# Designing an antibody Fv against a VbhA domain protein

The target is an antitoxin VbhA domain-containing protein from Cyanobacteriota.

Target sequence: MNRIRDVVQKALATGYLTVEAENQLRQLLTTRYDLEDFNAFMALQEAAMTGKVKQESRERCGIK

Starting Fv, numbered sequentially along each chain: VH: EVQLVESGGGLVQPGGSLRLSCAASGFTINSNNIHWVRQAPGKGLEWVAYIYAGISLSDYADSVKGRFTISADTSKNTAYLQMNSLRAEDTAVYYCARFHYHDDSSGNGVLDYWGQGTLVTVSS VL: DIQMTQSPSSLSASVGDRVTITCRASQDISDDLAWYQQKPGKAPKLLIYSASSLQSGVPSRFSGSGSGTDFTLTISSLQPEDFATYYCQQQYDLPYTFGQGTKVEIK

Here is the predicted structure of the unmutated complex.
Amino acid sequence: MNRIRDVVQKALATGYLTVEAENQLRQLLTTRYDLEDFNAFMALQEAAMTGKVKQESRERCGIK
Amino acid sequence: EVQLVESGGGLVQPGGSLRLSCAASGFTINSNNIHWVRQAPGKGLEWVAYIYAGISLSDYADSVKGRFTISADTSKNTAYLQMNSLRAEDTAVYYCARFHYHDDSSGNGVLDYWGQGTLVTVSS
Amino acid sequence: DIQMTQSPSSLSASVGDRVTITCRASQDISDDLAWYQQKPGKAPKLLIYSASSLQSGVPSRFSGSGSGTDFTLTISSLQPEDFATYYCQQQYDLPYTFGQGTKVEIK
């Protein structure tokens, strides 16, 4: 299983966060993670808020 | 100054619904996540759910999964807990809390600031 | 789920006493343990995070120690305002779980 930072880097590089990646993040967030992984996750949140990353789950549910 | 204020609690019959609000100030919810924790009268604390508001990523304790939905409106700096199909065992004070990762810690993040809570009573 | 067991369930002590409360986790949780204080009718207040780190604004008479499975909260000189219930919480895995609480009463 990838680390949080690996999932985030792929989403930032492609500009797209898949439902699979969200599920991976949900699993990874159930267990201990370090500050580097936490900061990567916060960067993903900012990228989604500013439109640099689109989310499959929001597109499927009509959330804008 | 960091503050969280819960609202929306009240008396509801079994099977009913309520929506709780958690209004944050002194920080943005998109740079921290929000957790809900509840405390039944005279009992201990039980974790309920979290949300990372920026991407609306959330998860739930098994006891509420499928019945509760957590959401956020980042423009209002507010998280919400929609509670459906309420049961007597959901009776509790519901707290929202900020998850914070301290820069000087080798440990995981922690719930560092809590609201004062809002009481939900599920009774016939 | 990680079970958290506190001891004792309650205690009475005099102002100035050294008080210790223990918390045991059902598995190794490294140093991922927090201590909270809760007064009647109030929300929990964070005292200690990561087993031994003192939260800002918390008096230095509070300290935490331990790692792995066994943890201790110490109040070096009990004050009247320390009447409260104390909870440990593991920060290691979801669902976060709490000890059952220790009620501290001032004689």

All structures and binding effects here are predicted by computation, not measured in a lab.

## The light-chain CDR3

The first mutant is light-chain Y92N/D93I. Tyr92 lies against target Arg32 and shares a backbone hydrogen bond with it, while Asp93 rests on target Thr31. With both changes included, the binder is predicted to outbind the starting design. Asn92 keeps the backbone bond without the ring packing, Ile93 still touches Thr31, and heavy-chain Asn108 now meets Arg32, though a few heavy-chain contacts fade. Isoleucine may suit the methyl group of Thr31 better than a carboxylate does, but neither change is tested alone. This mutant becomes the baseline.

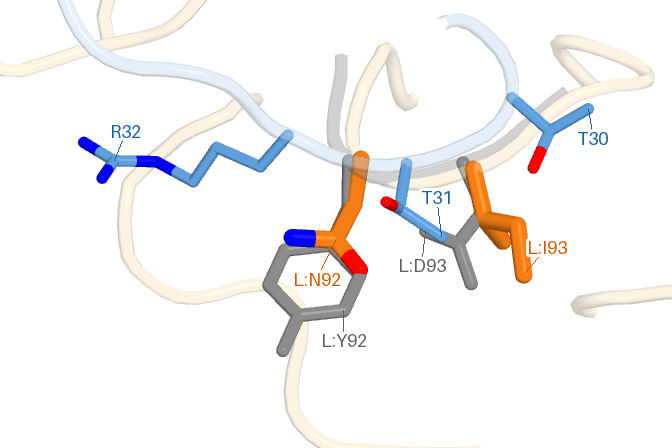
Light-chain Y92N/D93I beside target Thr30, Thr31 and Arg32, with old side chains gray, new ones orange and target residues blue. These views use one predicted model apiece and draw its polar contacts as dashes; the discussion ignores those that don't recur across predictions.

## The heavy-chain loops and the target's helices

Next is heavy-chain L57V/G107P. Leu57, in CDR-H2, contacts target Glu22 and Phe41, and Gly107, in CDR-H3, only grazes Arg32. After these changes, the binder shows a large predicted loss in affinity relative to the baseline. No reliable complex emerges to inspect. Valine may be too short to reach Phe41, or proline may distort CDR-H3.

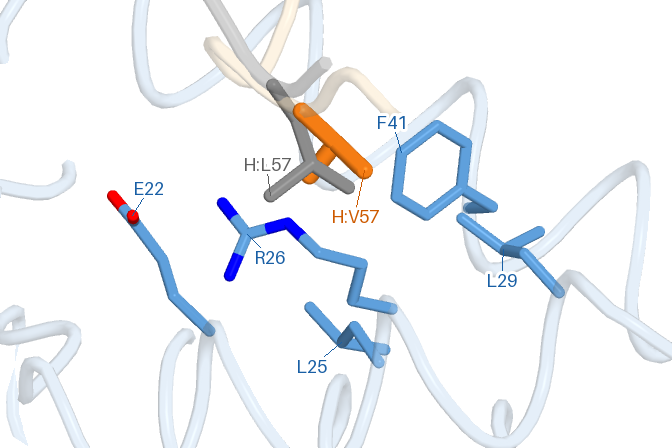
Heavy-chain L57V, overlaid on the baseline pose, near target Glu22, Leu25, Arg26, Leu29 and Phe41.

Heavy-chain Y50K/Y101G replaces two aromatics. Tyr50 brushes target Arg26 and Leu29, while Tyr101 sits against Leu35 and Phe38 and hydrogen-bonds to the Tyr33 backbone. This variant should bind less tightly than the baseline, according to the prediction. Lys50 hardly reaches Leu29, Gly101 makes no lasting contact, and heavy-chain Tyr52 loses its bond to Tyr33. Uncovering Phe38 is a plausible cost, as is putting a positive charge near Arg26.

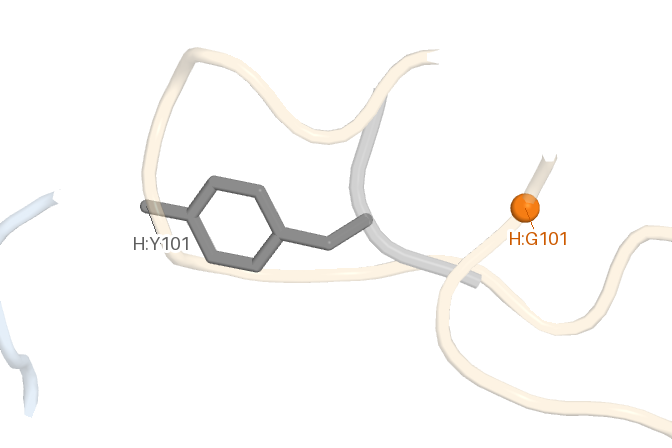
Heavy-chain Y101G, with the old binder overlaid on the new pose and no target residue close enough to draw.

Heavy-chain G54P alters a CDR-H2 glycine whose backbone hydrogen-bonds to target Gln45. Computed affinity after G54P stands far below that of the baseline, and the model cannot settle on a binding mode. Proline lacks an amide hydrogen and cannot adopt many of the backbone angles open to glycine, so it probably disrupts the turn that meets Gln45.

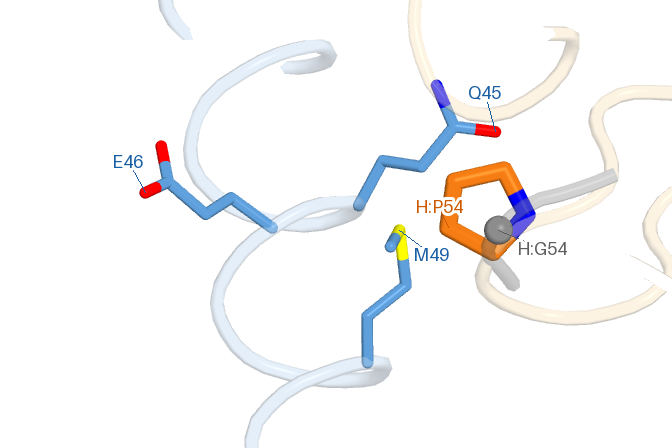
Heavy-chain G54P, overlaid on the baseline pose, near target Gln45, Glu46 and Met49.

Heavy-chain G54N/I55Y changes that glycine and its neighbour. Ile55 nestles among target Leu17, Phe41, Leu44, Gln45 and Ala48, and its backbone bonds to Gln55. Binding-wise, the variant is predicted to be severely impaired, with no trustworthy pose. There may be no room for a side chain at 54, which would fit the proline result, or tyrosine may be too large and polar for the mostly hydrophobic site around 55.

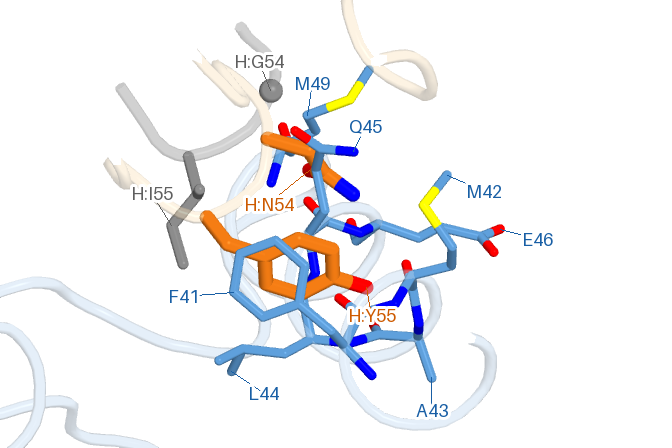
Heavy-chain G54N/I55Y, overlaid on the baseline pose, beside target Phe41 through Glu46 and Met49.

In heavy-chain Y50F/N108Y, the old residues are Tyr50, at the fringe of target Arg26 and Leu29, and Asn108, which leans on Arg32. Once these changes are made, the binder is expected to grip the target more loosely than the baseline does. Phe50 has no consistent contact, and Tyr108 touches Arg32 as asparagine did. The contacts explain little here, though the larger ring evidently finds no new partner.

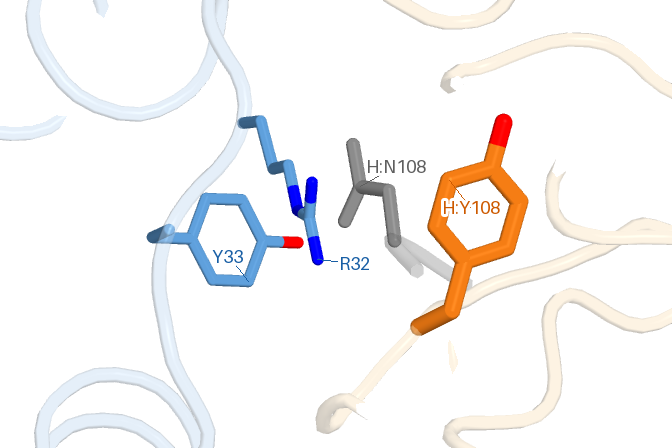
Heavy-chain N108Y next to target Arg32 and Tyr33.

Heavy-chain L57F enlarges the leucine that touches target Glu22 and Phe41. As long as L57F is included, the binder is predicted to underperform the baseline. The ring keeps those partners and adds Leu25, Arg26 and Leu29, but heavy-chain Ser58 loses its backbone bond to Arg26, and Asp59 no longer packs against that arginine. The extra bulk seems to displace Arg26 from its partners, so judge an added contact by what it costs the neighbours.

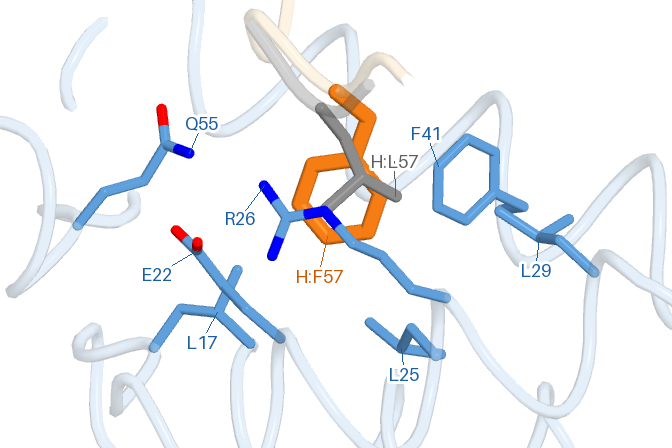
Heavy-chain L57F among target Leu17, Glu22, Leu25, Arg26, Leu29, Phe41 and Gln55.

## Around target Arg32 and Phe41

Light-chain D32E lengthens a CDR-L1 aspartate that packs against target Arg32 and forms a salt bridge with it. After D32E, the binder shows a steep drop in predicted affinity relative to the baseline, and its placement on the target becomes uncertain. The charge is the same, so geometry is the likely problem: one more methylene could carry the carboxylate past its best position against the arginine.

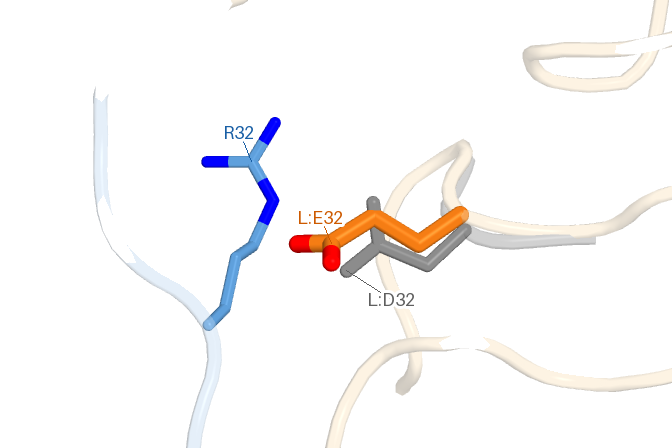
Light-chain D32E, overlaid on the baseline pose, with target Arg32.

Heavy-chain L57R/Y101I swaps the leucine on target Glu22 and Phe41, along with the tyrosine on Tyr33, Leu35 and Phe38. The variant should, by prediction, bind far less tightly than the baseline. It yields no dependable complex. Arginine could in principle pair with Glu22, but it also brings charge to a hydrophobic patch near Arg26, and isoleucine cannot supply the side-chain hydrogen bond of Tyr101. Either could be responsible.

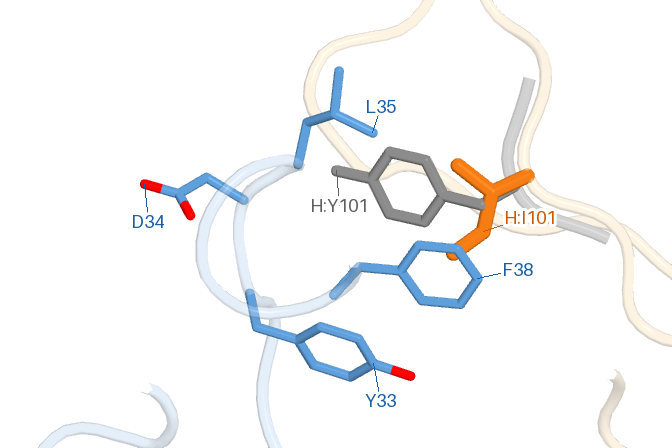
Heavy-chain Y101I, overlaid on the baseline pose, near target Tyr33, Asp34, Leu35 and Phe38.

Heavy-chain Y52V/I55F moves bulk within CDR-H2. Tyr52 covers target Leu29, Phe41 and Gln45 and hydrogen-bonds to Tyr33, while Ile55 fills the site between Leu17 and Ala48. Modelled affinity after these changes stands far below that of the baseline. Val52 retains Phe41 and Gln45 but loses Leu29 and Tyr33. Phe55 gives up Leu17, while gaining packing on Gln55 and a backbone bond to Arg58. Those gains apparently cannot replace the close hydrophobic fit of the original pair.

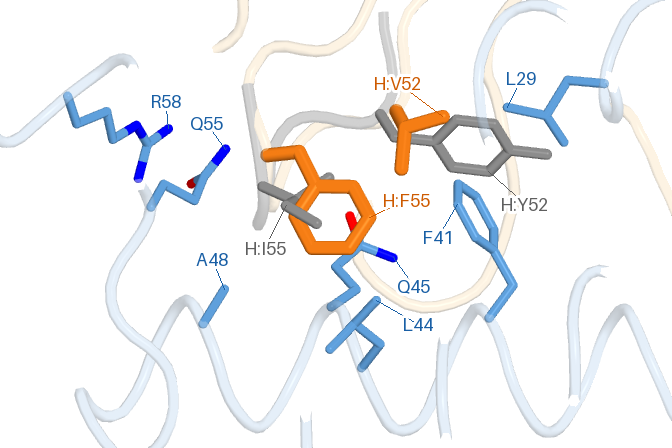
Heavy-chain Y52V/I55F with target Leu29, Phe41, Leu44, Gln45, Ala48, Gln55 and Arg58.

Heavy-chain D59E/N108S involves both of those binding loops: Asp59 in CDR-H2 rests on target Arg26, and Asn108 in CDR-H3 on Arg32. Binding-wise, this variant is predicted to be impaired. Glu59 still meets Arg26, but Ser108 drops out of steady contact, and heavy-chain Ser106 loses its backbone bond to Arg32. A looser hold on Arg32 is a reasonable explanation, although the longer acid may contribute.

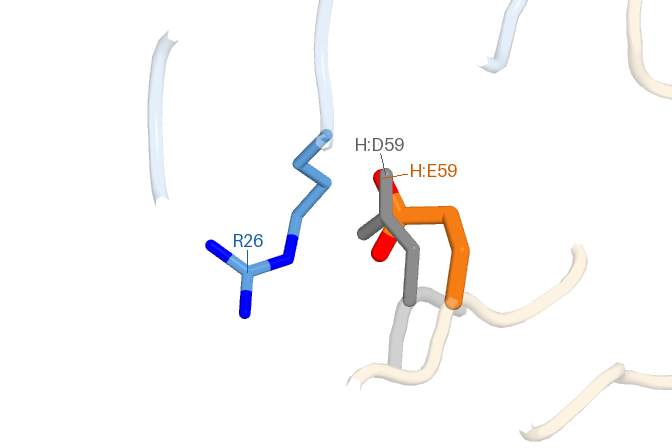
Heavy-chain D59E beside target Arg26.

Heavy-chain N30D/Y52Q changes CDR-H1 Asn30, which touches target Met49 and makes a backbone hydrogen bond with Gln45, together with Tyr52 over Leu29 and Phe41. Once both are changed, the binder is expected to grip much more loosely than the baseline does. The model finds no convincing arrangement. Glutamine probably covers the hydrophobic surface poorly, and Asp30 may be unwelcome near target Glu46.

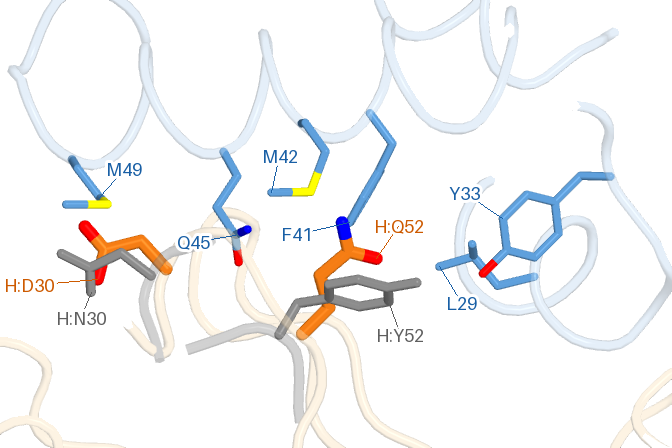
Heavy-chain N30D/Y52Q, overlaid on the baseline pose, with target Leu29, Tyr33, Phe41, Met42, Gln45 and Met49.

Light-chain L94Q replaces a CDR-L3 leucine that sits on target Thr30 and pairs with it backbone to backbone. As long as L94Q is included, the binder is predicted to fall far short of the baseline, with no well-defined pose. Glutamine could make the same backbone bond, so the nonpolar side chain probably matters, perhaps by shielding that bond from water.

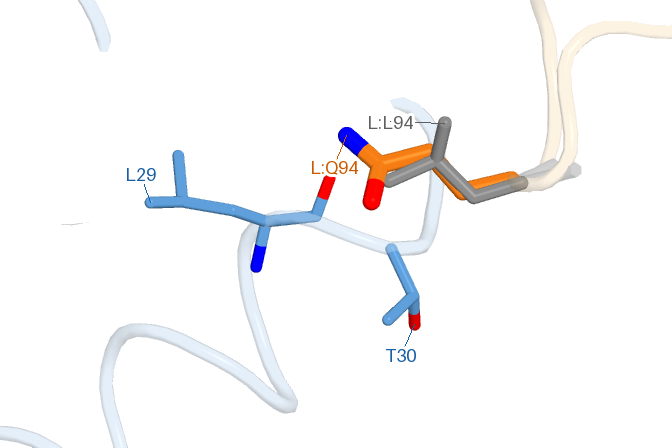
Light-chain L94Q, overlaid on the baseline pose, near target Leu29 and Thr30.

## CDR-H3 and target Tyr33

Heavy-chain S106D/N108T changes Ser106, whose backbone bonds to target Arg32, and Asn108, which packs against the same arginine. After these changes, the binder shows a predicted gain in affinity over the baseline. Asp106 keeps the backbone bond, and Thr108 lightly touches Arg32 and Tyr33. Meanwhile, the hydrogen bonds from heavy-chain Tyr52 to Tyr33 and Ala53 to Gln45 disappear, so the contacts alone do not explain the gain. Extra negative charge near Arg32 may help, though Asp106 shows no salt bridge and is not tested alone. Both changes enter the baseline.

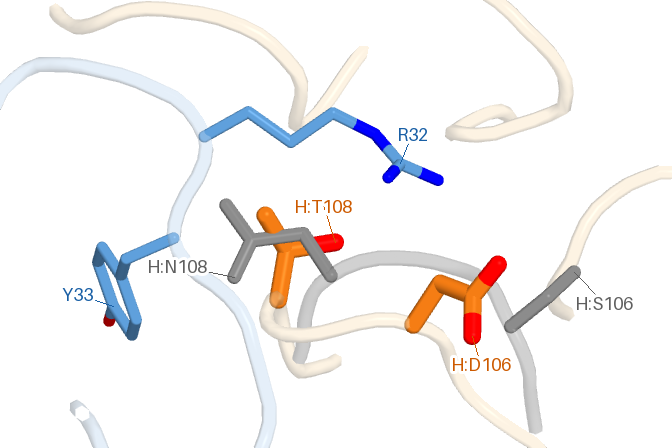
Heavy-chain S106D/N108T with target Arg32 and Tyr33.

Heavy-chain Y101H revisits Tyr101, which in this baseline packs only against target Phe38. The Y101H variant should bind more tightly than the baseline, the model predicts. His101 keeps Phe38 and both packs against and hydrogen-bonds to Tyr33, and heavy-chain Thr108 settles onto Tyr33 too. The smaller ring seems to offer an aromatic face and a polar nitrogen at a suitable distance. His101 is carried forward.

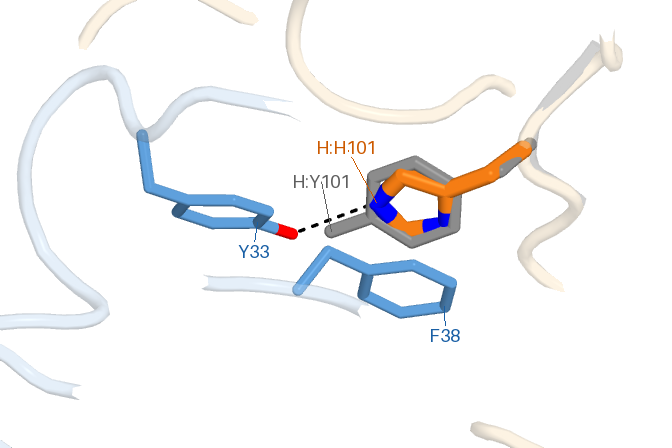
Heavy-chain Y101H with target Tyr33 and Phe38.

Heavy-chain Y52W/H101N changes Tyr52, on target Leu29, Phe41 and Gln45, and His101, on Tyr33 and Phe38. Predicted affinity after these changes stands below that of the baseline. Trp52 picks up Phe38 and Met42 but leaves Leu29, and heavy-chain Ile55 loses Leu17. Asn101 keeps only Phe38. The loss of Tyr33 contacts, a shift in CDR-H2, or both could account for the result.

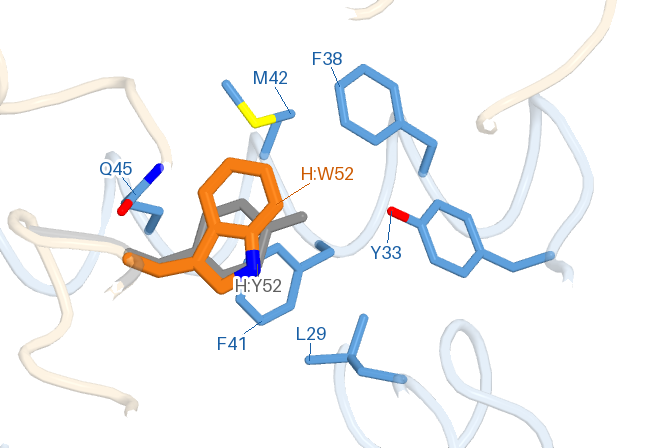
Heavy-chain Y52W with target Leu29, Tyr33, Phe38, Phe41, Met42 and Gln45.

## What this target wants from a binder

The best design combines light-chain Y92N/D93I with heavy-chain Y101H/S106D/N108T. It is predicted to bind far better than the starting Fv, with a confidently modelled interface.

Final sequence: VH: EVQLVESGGGLVQPGGSLRLSCAASGFTINSNNIHWVRQAPGKGLEWVAYIYAGISLSDYADSVKGRFTISADTSKNTAYLQMNSLRAEDTAVYYCARFHHHDDSDGTGVLDYWGQGTLVTVSS VL: DIQMTQSPSSLSASVGDRVTITCRASQDISDDLAWYQQKPGKAPKLLIYSASSLQSGVPSRFSGSGSGTDFTLTISSLQPEDFATYYCQQQNILPYTFGQGTKVEIK

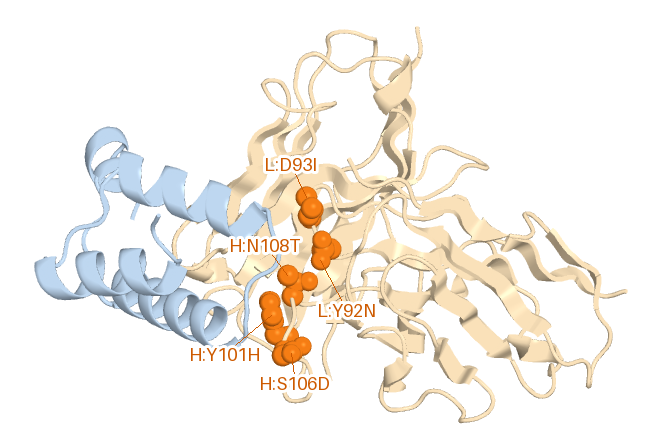
The whole final complex, with the target pale blue, the binder pale orange and side chains that differ from the start as orange spheres.

On the helical face around target Phe41 and Gln45, the predictions favor the original CDR-H2: Tyr52 over Leu29 and Phe41, Gly54 with its backbone against Gln45, and medium-sized aliphatic side chains at 55 and 57. Heavy-chain Ser58 and Asp59 hold target Arg26, and Asn30 adds contact with Gln45 and Met49.

Along the target loop from Thr31 to Tyr33, they favor acids around Arg32, with salt bridges from light-chain Asp31 and Asp32. Light-chain Asn92 and Leu94 supply backbone bonds to Arg32 and Thr30, with a nonpolar side chain preferred at 94. A compact, hydrogen-bonding ring at heavy-chain 101 suits Tyr33 and Phe38. Light-chain Ile93 and heavy-chain Asp106 and Thr108 are supported only as parts of pairs.

The predictions argue against proline at heavy-chain 54, phenylalanine at heavy-chain 57, a longer acid at light-chain 32 and glutamine at light-chain 94. Aromatics at heavy-chain 55 and replacements for Tyr52 also look unfavorable, though they appear only alongside other changes.